# An antibody Fv against the strands and helices of a KaiB domain

A loop methionine stands at one edge of this site on a bacterial KaiB domain-containing protein, near a helix and a strand that mix hydrophobic and polar side chains. Every structure and binding outcome here is computed, not measured.

Target sequence: MSKKPRDKTATYDRALAKADAQVYVLRLCISGMTPRSRAALVNLKKICETYLKGQYQLEVIDLYQQPGLAAKHQILATPTLLKTVPPPLRRLIGDLSDTTGSLRRLGVSVETKAT

Starting Fv: VH: EVQLVQSGPELKKPGASVKVSCKASGYNLMYNRTNWVRQAPGQGLEWMGWILAIFDETTYADDFKGRFVFSLDTSVSTAYLQISSLKAEDTAVYYCERFIYISNWGQGTLVTVSS VL: DIQVTQSPSSLSASVGDRVTITCITSTDVNTALNWYQQKPGKVPKLLISGASTLEPGVPSRFSGSGSGTDFTLTISSLQPEDVATYYCLQLTNRLLTFGQGTKVEIK

Predicted complex (target, then binder):
């Protein structure tokens, strides 16, 4: 017995609705406001406001002020973006200049936005 | 090492204004949300909103739009909550809080509004 | 706004009892939910972050579980120092919401 297209459509519609409600919890780890960290922040703001508007929570962590968090989150370089929600944990090192790559690594679906 | 130190208790008459301060140390107020939370006597916690300087963002919960104003003076690492046209129902402890995932609470400021 | 319904509003239990407190959110929040303890006259203290992560210094009798809309805080063996009001907080968007609180007492 093959599943009816309506059944698959209903499953797709529920997944799409859940994706629209998805919120991202993001932490940008820096070691002072270096030029590269400033670029990462600018690029991150652009990504969030373009693709995640109303769907994100963001914290900026300066590891010079909170060095224990580097060990806790296994941060070996800065800037590094952590995504803790939704699972799994993702770490994106660098200035986030590759928007498409960053979205893919964060697990942000761009096909719903392309329609 | 992270500390949020709030101004002392206030006794006010209805119709007056109050400004609660929250001095932050051990992190950069510019980069992180400062949340405000209210607790009326014998009641639960109510999230009031947050302010975030790096993105020039301020958000108020619906019940706190109007008479409640958040502000920052980053030169002295201090967040402020101003309440105008005080009512008896504004009697509460007001907390500042850094960012919910990395939870650092101020000690609370009791504001009492009575005739 | 996301509604958060916490139950029960209060409970009374004996030392050593297993206690469960639930939070239900009106929409899927994945694991963006925290649990706080507030002892009488004290500031709130974070116990559990991200639905299930026990914060440093919190006794191992505390645990959190759930994802999506249904979340549970469990105290495996209630102790006298656990008398407090417990709150959940959803953290999934620009607007945050506390549950109403659960007052836990020893009978």
């Amino acid at each position: 017995m093959s599943k009816k297209p309506r059944d698959k459509t209903a499953t797709y519609d529920r997944a799409l609705a859940k994706a629209d409600a998805q919120v991202y919890v993001l932490r940008l780890c820096i070691s002072g406001m270096t030029p590269r960290s400033r670029a990462a922040l600018v690029n991150l703001k652009k990504i969030c406001e373009t693709y995640l508007k109303g769907q994100y929570q963001l914290e900026v962590i300066d590891l010079y002020q909170q060095p224990g968090l580097a060990a806790k989150h296994q941060i070996l370089a800065t800037p590094t973006l952590l995504k803790t929600v939704p699972p799994p944990l993702r770490r994106l090192i660098g200035d986030l200049s590759d928007t498409t790559g960053s979205l893919r690594r964060l697990g942000v679906s761009v096909e719903t936005k392309a329609t | 090492e992270v500390q949020l130190v709030q101004s002392g208790p206030e006794l006010k008459k209805p119709g007056a204004s109050v400004k609660v301060s929250c001095k932050a140390s051990g992190y950069n107020l510019m980069y992180n949300r400062t949340n405000w939370v209210r607790q009326a006597p014998g009641q639960g916690l109510e999230w009031m909103g947050w302010i975030l300087a790096i993105f020039d963002e301020t958000t108020y919960a619906d019940d706190f739009k109007g008479r409640f104003v958040f502000s920052l003076d980053t030169s002295v690492s201090t967040a402020y909550l101003q309440i105008s046209s005080l009512k008896a129902e504004d009697t509460a402890v007001y907390y500042c809080e850094r960012f919910i995932y990395i939870s650092n609470w101020g000690q609370g400021t009791l504001v009492t509004v009575s005739s | 706004d996301i509604q958060v319904t916490q139950s029960p509003s209060s409970l009374s239990a004996s030392v050593g009892d297993r206690v469960t407190i639930t939070c239900i959110t009106s929409t899927d929040v994945n694991t963006a939910l925290n649990w706080y303890q507030q002892k009488p006259g004290k500031v709130p203290k974070l116990l559990i972050s991200g639905a299930s992560t026990l914060e440093p210094g919190v006794p191992s009798r505390f645990s959190g579980s759930g994802s999506g809309t249904d979340f549970t805080l469990t105290i495996s063996s209630l102790q006298p120092e656990d008398v407090a009001t417990y709150y959940c907080l959803q953290l999934t968007n620009r607007l945050l919401t506390f549950g109403q609180g659960t007052k836990v007492e020893i009978k």

Numbering runs sequentially along each chain. Binder residues are marked VH or VL, and all others belong to the target. Each variant is made from, and compared with, the best design so far, called the parent sequence.

## The VH loops along the strand and helix

What follows from lysine in place of VH Tyr31, threonine in place of VH Ile102, serine in place of VL Thr92 and phenylalanine in place of VL Leu96?

Predicted binding is greatly reduced. In the parent sequence, VH Tyr31 lies against Ile30, Met33 and Val60, VH Ile102 against Glu59 and Ile61, and VL Thr92 against Val23, while VL Leu96 grazes Gln57. Lost hydrophobic contact may be responsible, but the model cannot place this variant reliably.

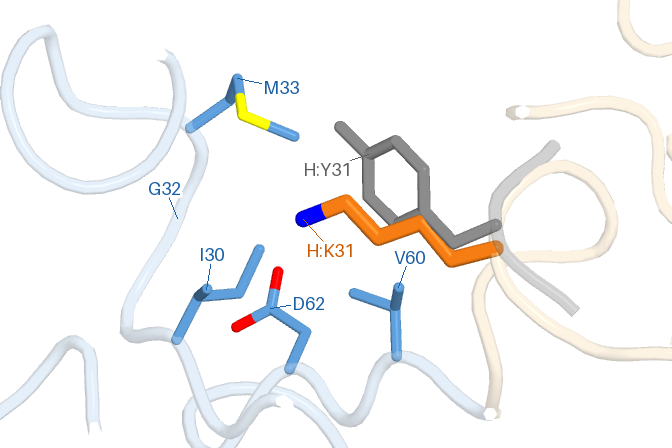
Lysine (orange) in place of VH Tyr31 (gray), laid onto the parent's pose, with target Ile30, Gly32, Met33, Val60 and Asp62 in blue. The close-ups each come from a single predicted structure, whose polar contacts are dashed; the text follows the consensus of the predictions, so the two can differ.

How does the Fv fare with asparagine in place of VH Arg33 and leucine in place of VH Phe55?

Predicted binding is essentially unchanged, so the starting design remains the parent sequence. VH Arg33 hydrogen-bonds to Gln57, whereas the asparagine bonds to the Leu58 backbone. The leucine keeps the phenylalanine's contact with Lys45 but exchanges Leu41 and Leu58 for Glu49 and Tyr56. Gains and losses appear to cancel.

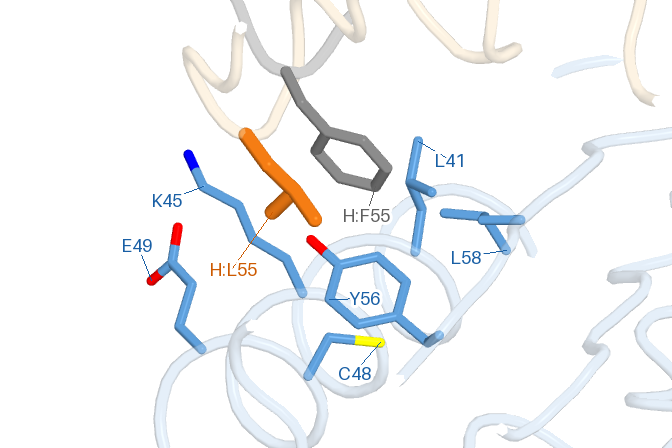
Leucine in place of VH Phe55, with target Leu41, Lys45, Glu49, Tyr56 and Leu58.

What does serine in place of VH Asn32 do?

It improves predicted binding and is carried forward. The asparagine hydrogen-bonds to the Val60 backbone, while the serine touches and hydrogen-bonds to Glu59. Val60 now pairs backbone to backbone with VH Tyr31, suggesting that the shorter side chain lets the loop settle against the strand. A salt bridge between VL Asp28 and Lys18 is lost.

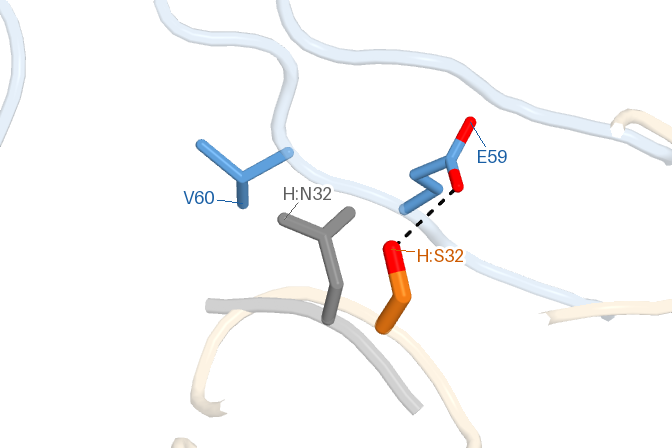
Serine in place of VH Asn32, with target Glu59 and Val60.

## The CDR3 loops and their neighbors

What about threonine in place of VH Asn28, glycine in place of VH Phe99 and proline in place of VL Asn93?

The calculation favors this variant, which becomes the parent sequence. VL Asn93 only brushes Gly54, but the proline ring rests against Val23, Gly54, Gln55 and Tyr56. The glycine gives up most of the phenylalanine's contact with Gln57, Leu58 and Glu59, and VH Ile100 now meets Glu59. VH position 28 loses its backbone hydrogen bond to Gln65. The proline's broader fit may outweigh these losses, though its share is not isolated.

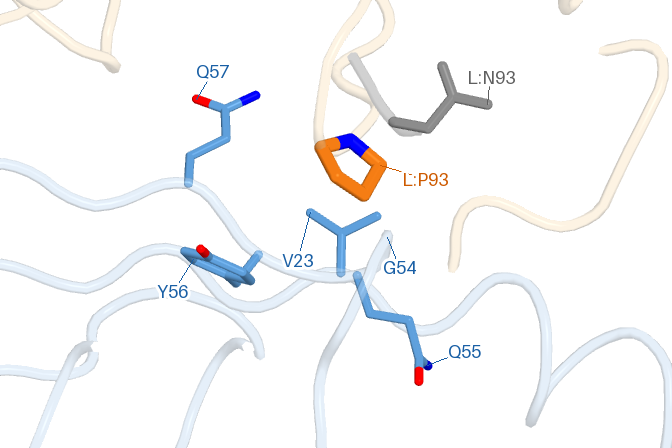
Proline in place of VL Asn93, with target Val23, Gly54, Gln55, Tyr56 and Gln57.

How does serine in place of VL Leu91 compare?

Predicted binding stays about the same, and the leucine is retained. Both residues only skim Gln57, so little is gained or lost.

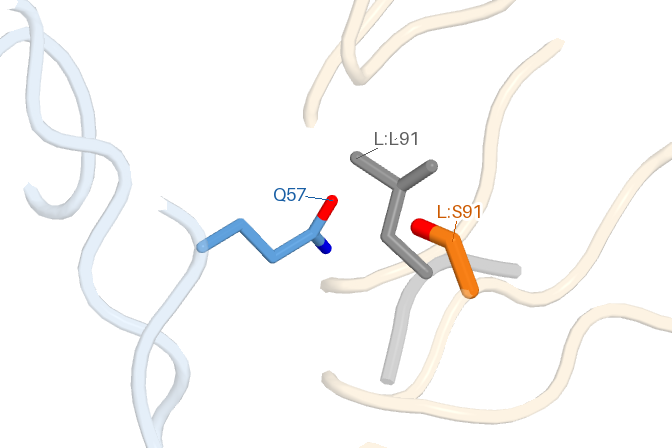
Serine in place of VL Leu91, with target Gln57.

What comes of methionine in place of VH Tyr31, phenylalanine in place of VL Asp28, isoleucine in place of VL Val29 and arginine in place of VL Thr92?

By the model, this variant is less likely to bind. The methionine keeps Ile30 and Val60 but loses the tyrosine's contacts with Met33 and Asp62. VL position 92 trades a backbone hydrogen bond with Gln57 for a bond to the Asp20 backbone and contact with Ala21 and Val23. The other substitutions keep their partners. A flexible chain may cover the Met33 patch less well than a ring.

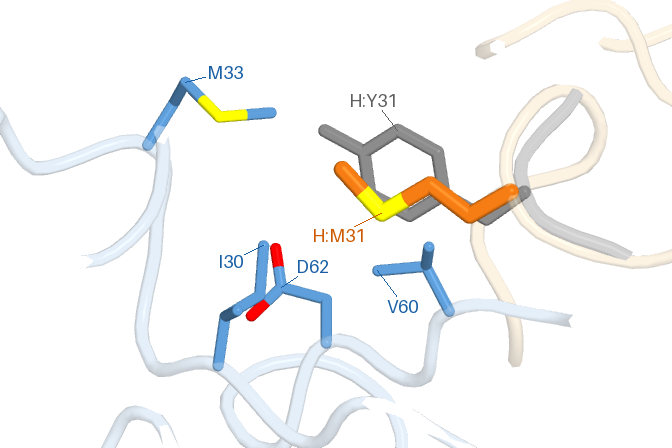
Methionine in place of VH Tyr31, with target Ile30, Met33, Val60 and Asp62.

And phenylalanine in place of VH Tyr27, aspartate in place of VH Tyr31, glutamine in place of VH Glu57 and isoleucine in place of VL Pro93?

The combination is strongly disfavored by the calculation, which finds no dependable bound arrangement. VH Tyr27 has little contact to lose, but the variant also removes the VH Tyr31 ring, the fitted VL proline and the charge that pairs VH Glu57 with Lys45. Aspartate beside a hydrophobic patch is plausibly costly, although the causes cannot be separated.

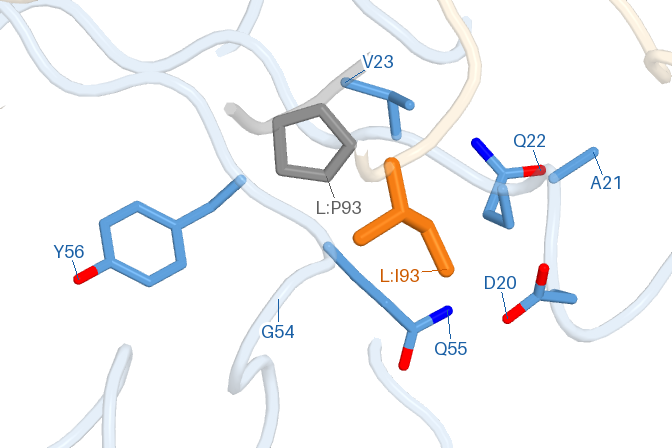
Isoleucine in place of VL Pro93, with target Asp20 to Val23 and Gly54 to Tyr56.

## Around target Gln57 and Leu58

What happens with tryptophan in place of VH Tyr31 and phenylalanine in place of VH Leu52?

Predicted binding is sharply reduced. The tryptophan keeps the tyrosine's partners, and the phenylalanine leans on Leu58, which the leucine scarcely reaches. These contacts do not explain the drop.

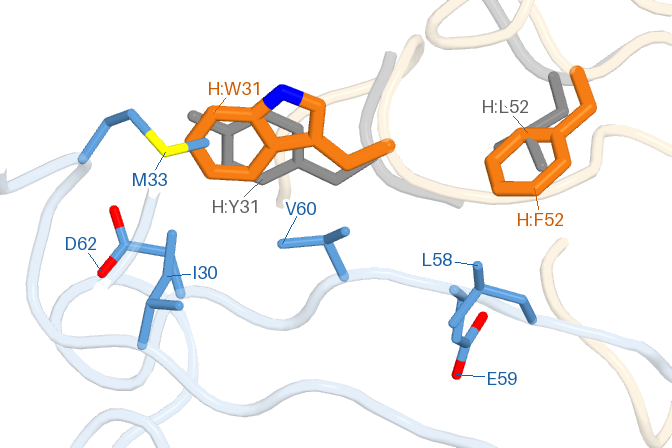
Tryptophan in place of VH Tyr31 and phenylalanine in place of VH Leu52, with target Ile30, Met33, Leu58 and Val60.

What is the effect of tyrosine in place of VL Thr31 and asparagine in place of VL Leu91?

The model rates this variant more likely to bind, and both substitutions enter the parent sequence. Where the leucine hardly meets Gln57, the asparagine hydrogen-bonds to it through both backbone and side chain. Neither residue at VL position 31 contacts the target steadily. The amide is therefore the likelier contributor, perhaps reaching where the earlier serine cannot, but it is not tested alone.

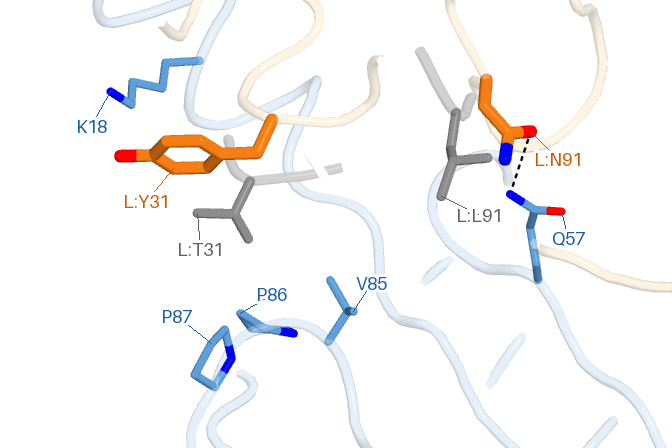
Asparagine in place of VL Leu91 and tyrosine in place of VL Thr31, with target Lys18, Gln57 and Val85 to Pro87.

## The surface from target Met33 to Leu41

How does the model treat histidine in place of VH Tyr31 and valine in place of VL Thr92?

It strongly disfavors them. The histidine retains the contact and backbone bond with Val60 but loses Ile30, Met33 and Asp62. The valine, like the threonine, only grazes Gln57. The smaller, more polar ring probably leaves the patch poorly covered, though the valine may also contribute.

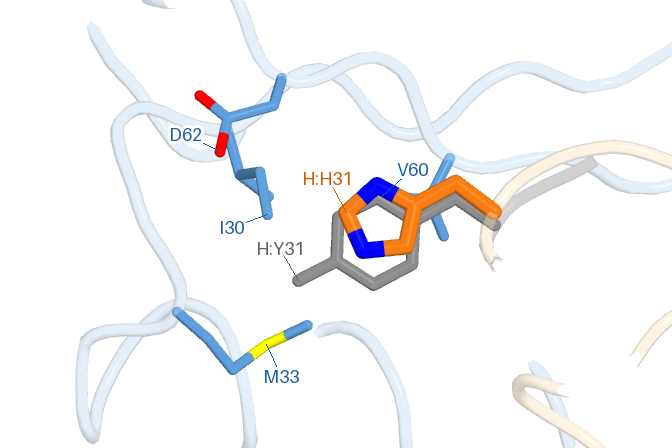
Histidine in place of VH Tyr31, the old binder laid onto the new pose, with target Ile30, Met33, Val60 and Asp62.

What does threonine in place of VH Ile54 change?

Predicted binding is greatly reduced. Both residues touch Leu41, but threonine is smaller and brings a hydroxyl that likely suits this hydrophobic neighbor poorly. Hydrogen bonds from VH Thr28 to Gln65 and from VH Arg33 to Gln57 also disappear, hinting at a wider shift.

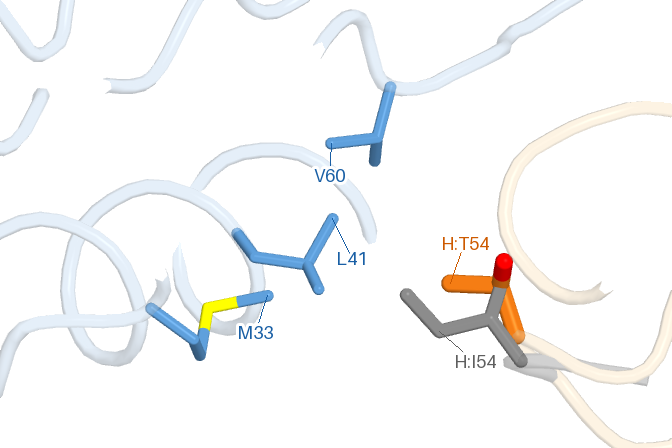
Threonine in place of VH Ile54, with target Met33, Leu41 and Val60.

What results from tryptophan in place of VH Tyr31, phenylalanine in place of VH Leu52 and leucine in place of VH Ile54?

This variant is disfavored by the calculation. The new phenylalanine reaches Leu58 and the leucine holds the Leu41 contact, but the tryptophan loses Asp62 and VH Phe55 slips off Leu41. The added bulk may disturb how these neighboring loops sit.

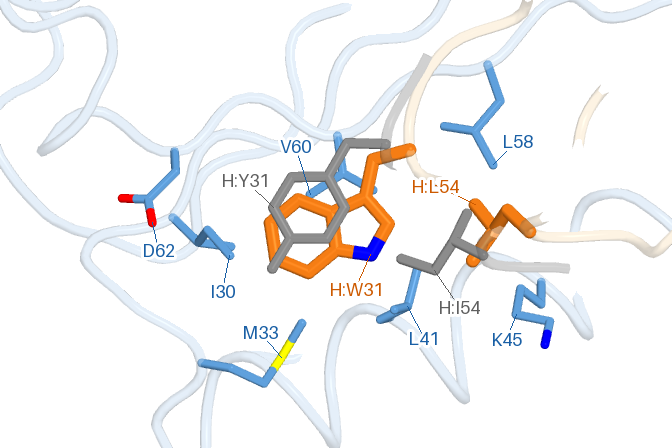
Tryptophan in place of VH Tyr31 and leucine in place of VH Ile54, with target Ile30, Met33, Leu41, Val60 and Asp62.

How about tyrosine in place of VH Phe55 and valine in place of VL Thr92?

The pair makes binding much less likely, by the model. The tyrosine keeps Leu41, Lys45 and Leu58 and adds a hydrogen bond to the Leu41 backbone. VL position 92 loses its faint touch on Gln57, and VH Arg33 its hydrogen bond there. Burying a hydroxyl may cost more than the new bond repays, but the same valine appears in another strongly disfavored variant, so the cause is uncertain.

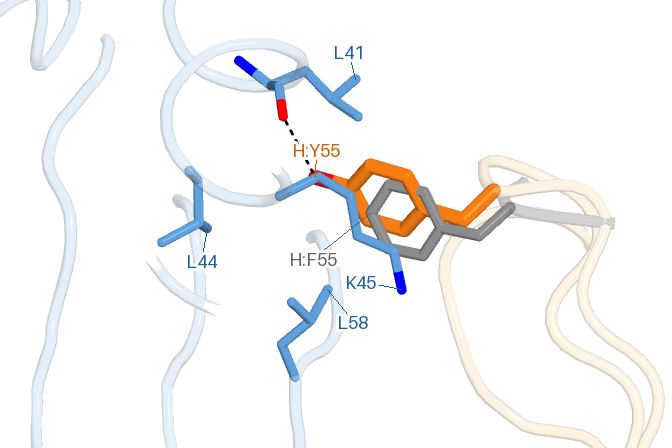
Tyrosine in place of VH Phe55, with target Leu41, Leu44, Lys45 and Leu58.

What does tryptophan in place of VH Tyr31 do alone?

Predicted binding is reduced, so the tyrosine stays. Both rings meet Ile30, Met33, Val60 and Asp62, and the backbone bond survives, leaving no explanation in the contacts. The larger ring may simply fit less comfortably.

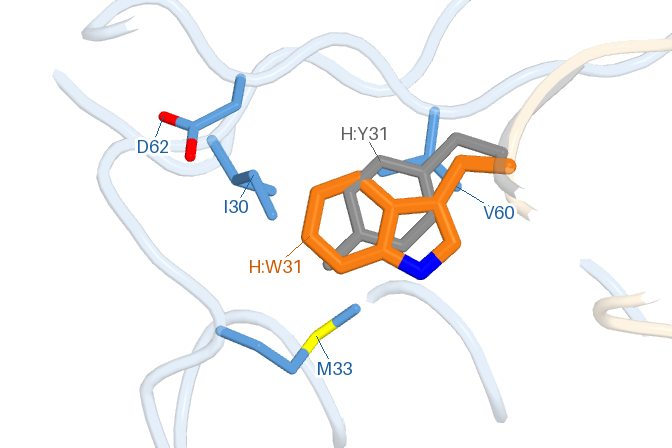
Tryptophan in place of VH Tyr31, with target Ile30, Met33, Val60 and Asp62.

What happens with lysine in place of VH Arg33, phenylalanine in place of VH Leu52, leucine in place of VH Ile54 and glycine in place of VH Tyr101?

Predicted binding is improved, and all four substitutions are kept. The lysine preserves the hydrogen bond to Gln57, the leucine stays on Leu41, the phenylalanine gains Leu58, and the glycine removes a ring with only glancing contacts. The earlier variants with VH Phe52 both carry VH Trp31, so its value may depend on its neighbors. No single substitution can take the credit.

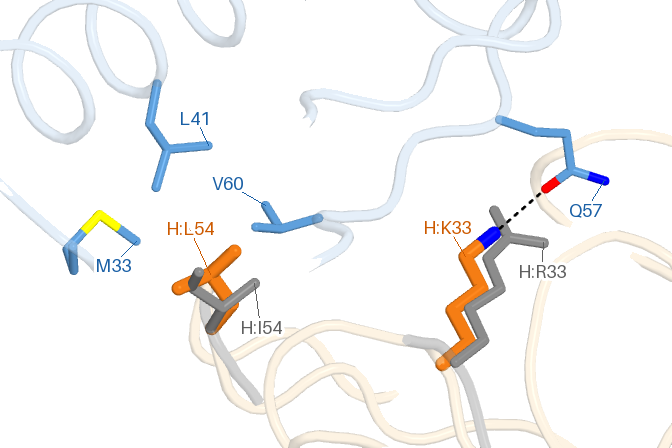
Leucine in place of VH Ile54 and lysine in place of VH Arg33, with target Met33, Leu41, Gln57 and Val60.

## The whole interface

This last variant is the best overall, with predicted binding greatly improved over the start.

Final Fv: VH: EVQLVQSGPELKKPGASVKVSCKASGYTLMYSKTNWVRQAPGQGLEWMGWIFALFDETTYADDFKGRFVFSLDTSVSTAYLQISSLKAEDTAVYYCERGIGISNWGQGTLVTVSS VL: DIQVTQSPSSLSASVGDRVTITCITSTDVNYALNWYQQKPGKVPKLLISGASTLEPGVPSRFSGSGSGTDFTLTISSLQPEDVATYYCLQNTPRLLTFGQGTKVEIK

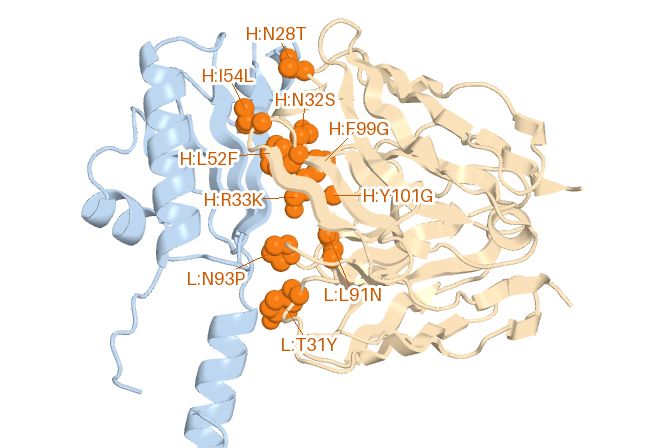
The final complex, with the target pale blue, the binder pale orange and side chains that differ from the start as orange spheres.

The predictions favor tyrosine at VH position 31, covering Ile30, Met33 and Val60 while its backbone pairs with the strand. Nearby they favor hydrophobic side chains: VH Phe52 on Leu58, leucine or isoleucine at VH position 54 on Leu41, and VH Phe55 across Leu41, Lys45 and Leu58. VH Ile100 and VL Pro93 extend this nonpolar contact to Val25 and Val23.

The target's polar groups are best met, in the model, by hydrogen-bonding partners: a small serine at VH position 32 for Glu59, VH Lys33 and VL Asn91 for Gln57, VH Thr28 for Gln65 and VH Arg98 for Gln66. Of the retained substitutions, only the serine is tested alone.

The calculations argue against threonine at VH position 54 and tryptophan at VH position 31. Every other tested replacement of VH Tyr31 is disfavored too, as are VH Tyr55 and VL Val92, though these are seen only in combinations. An extra hydrogen bond or a larger ring does not guarantee better predicted binding.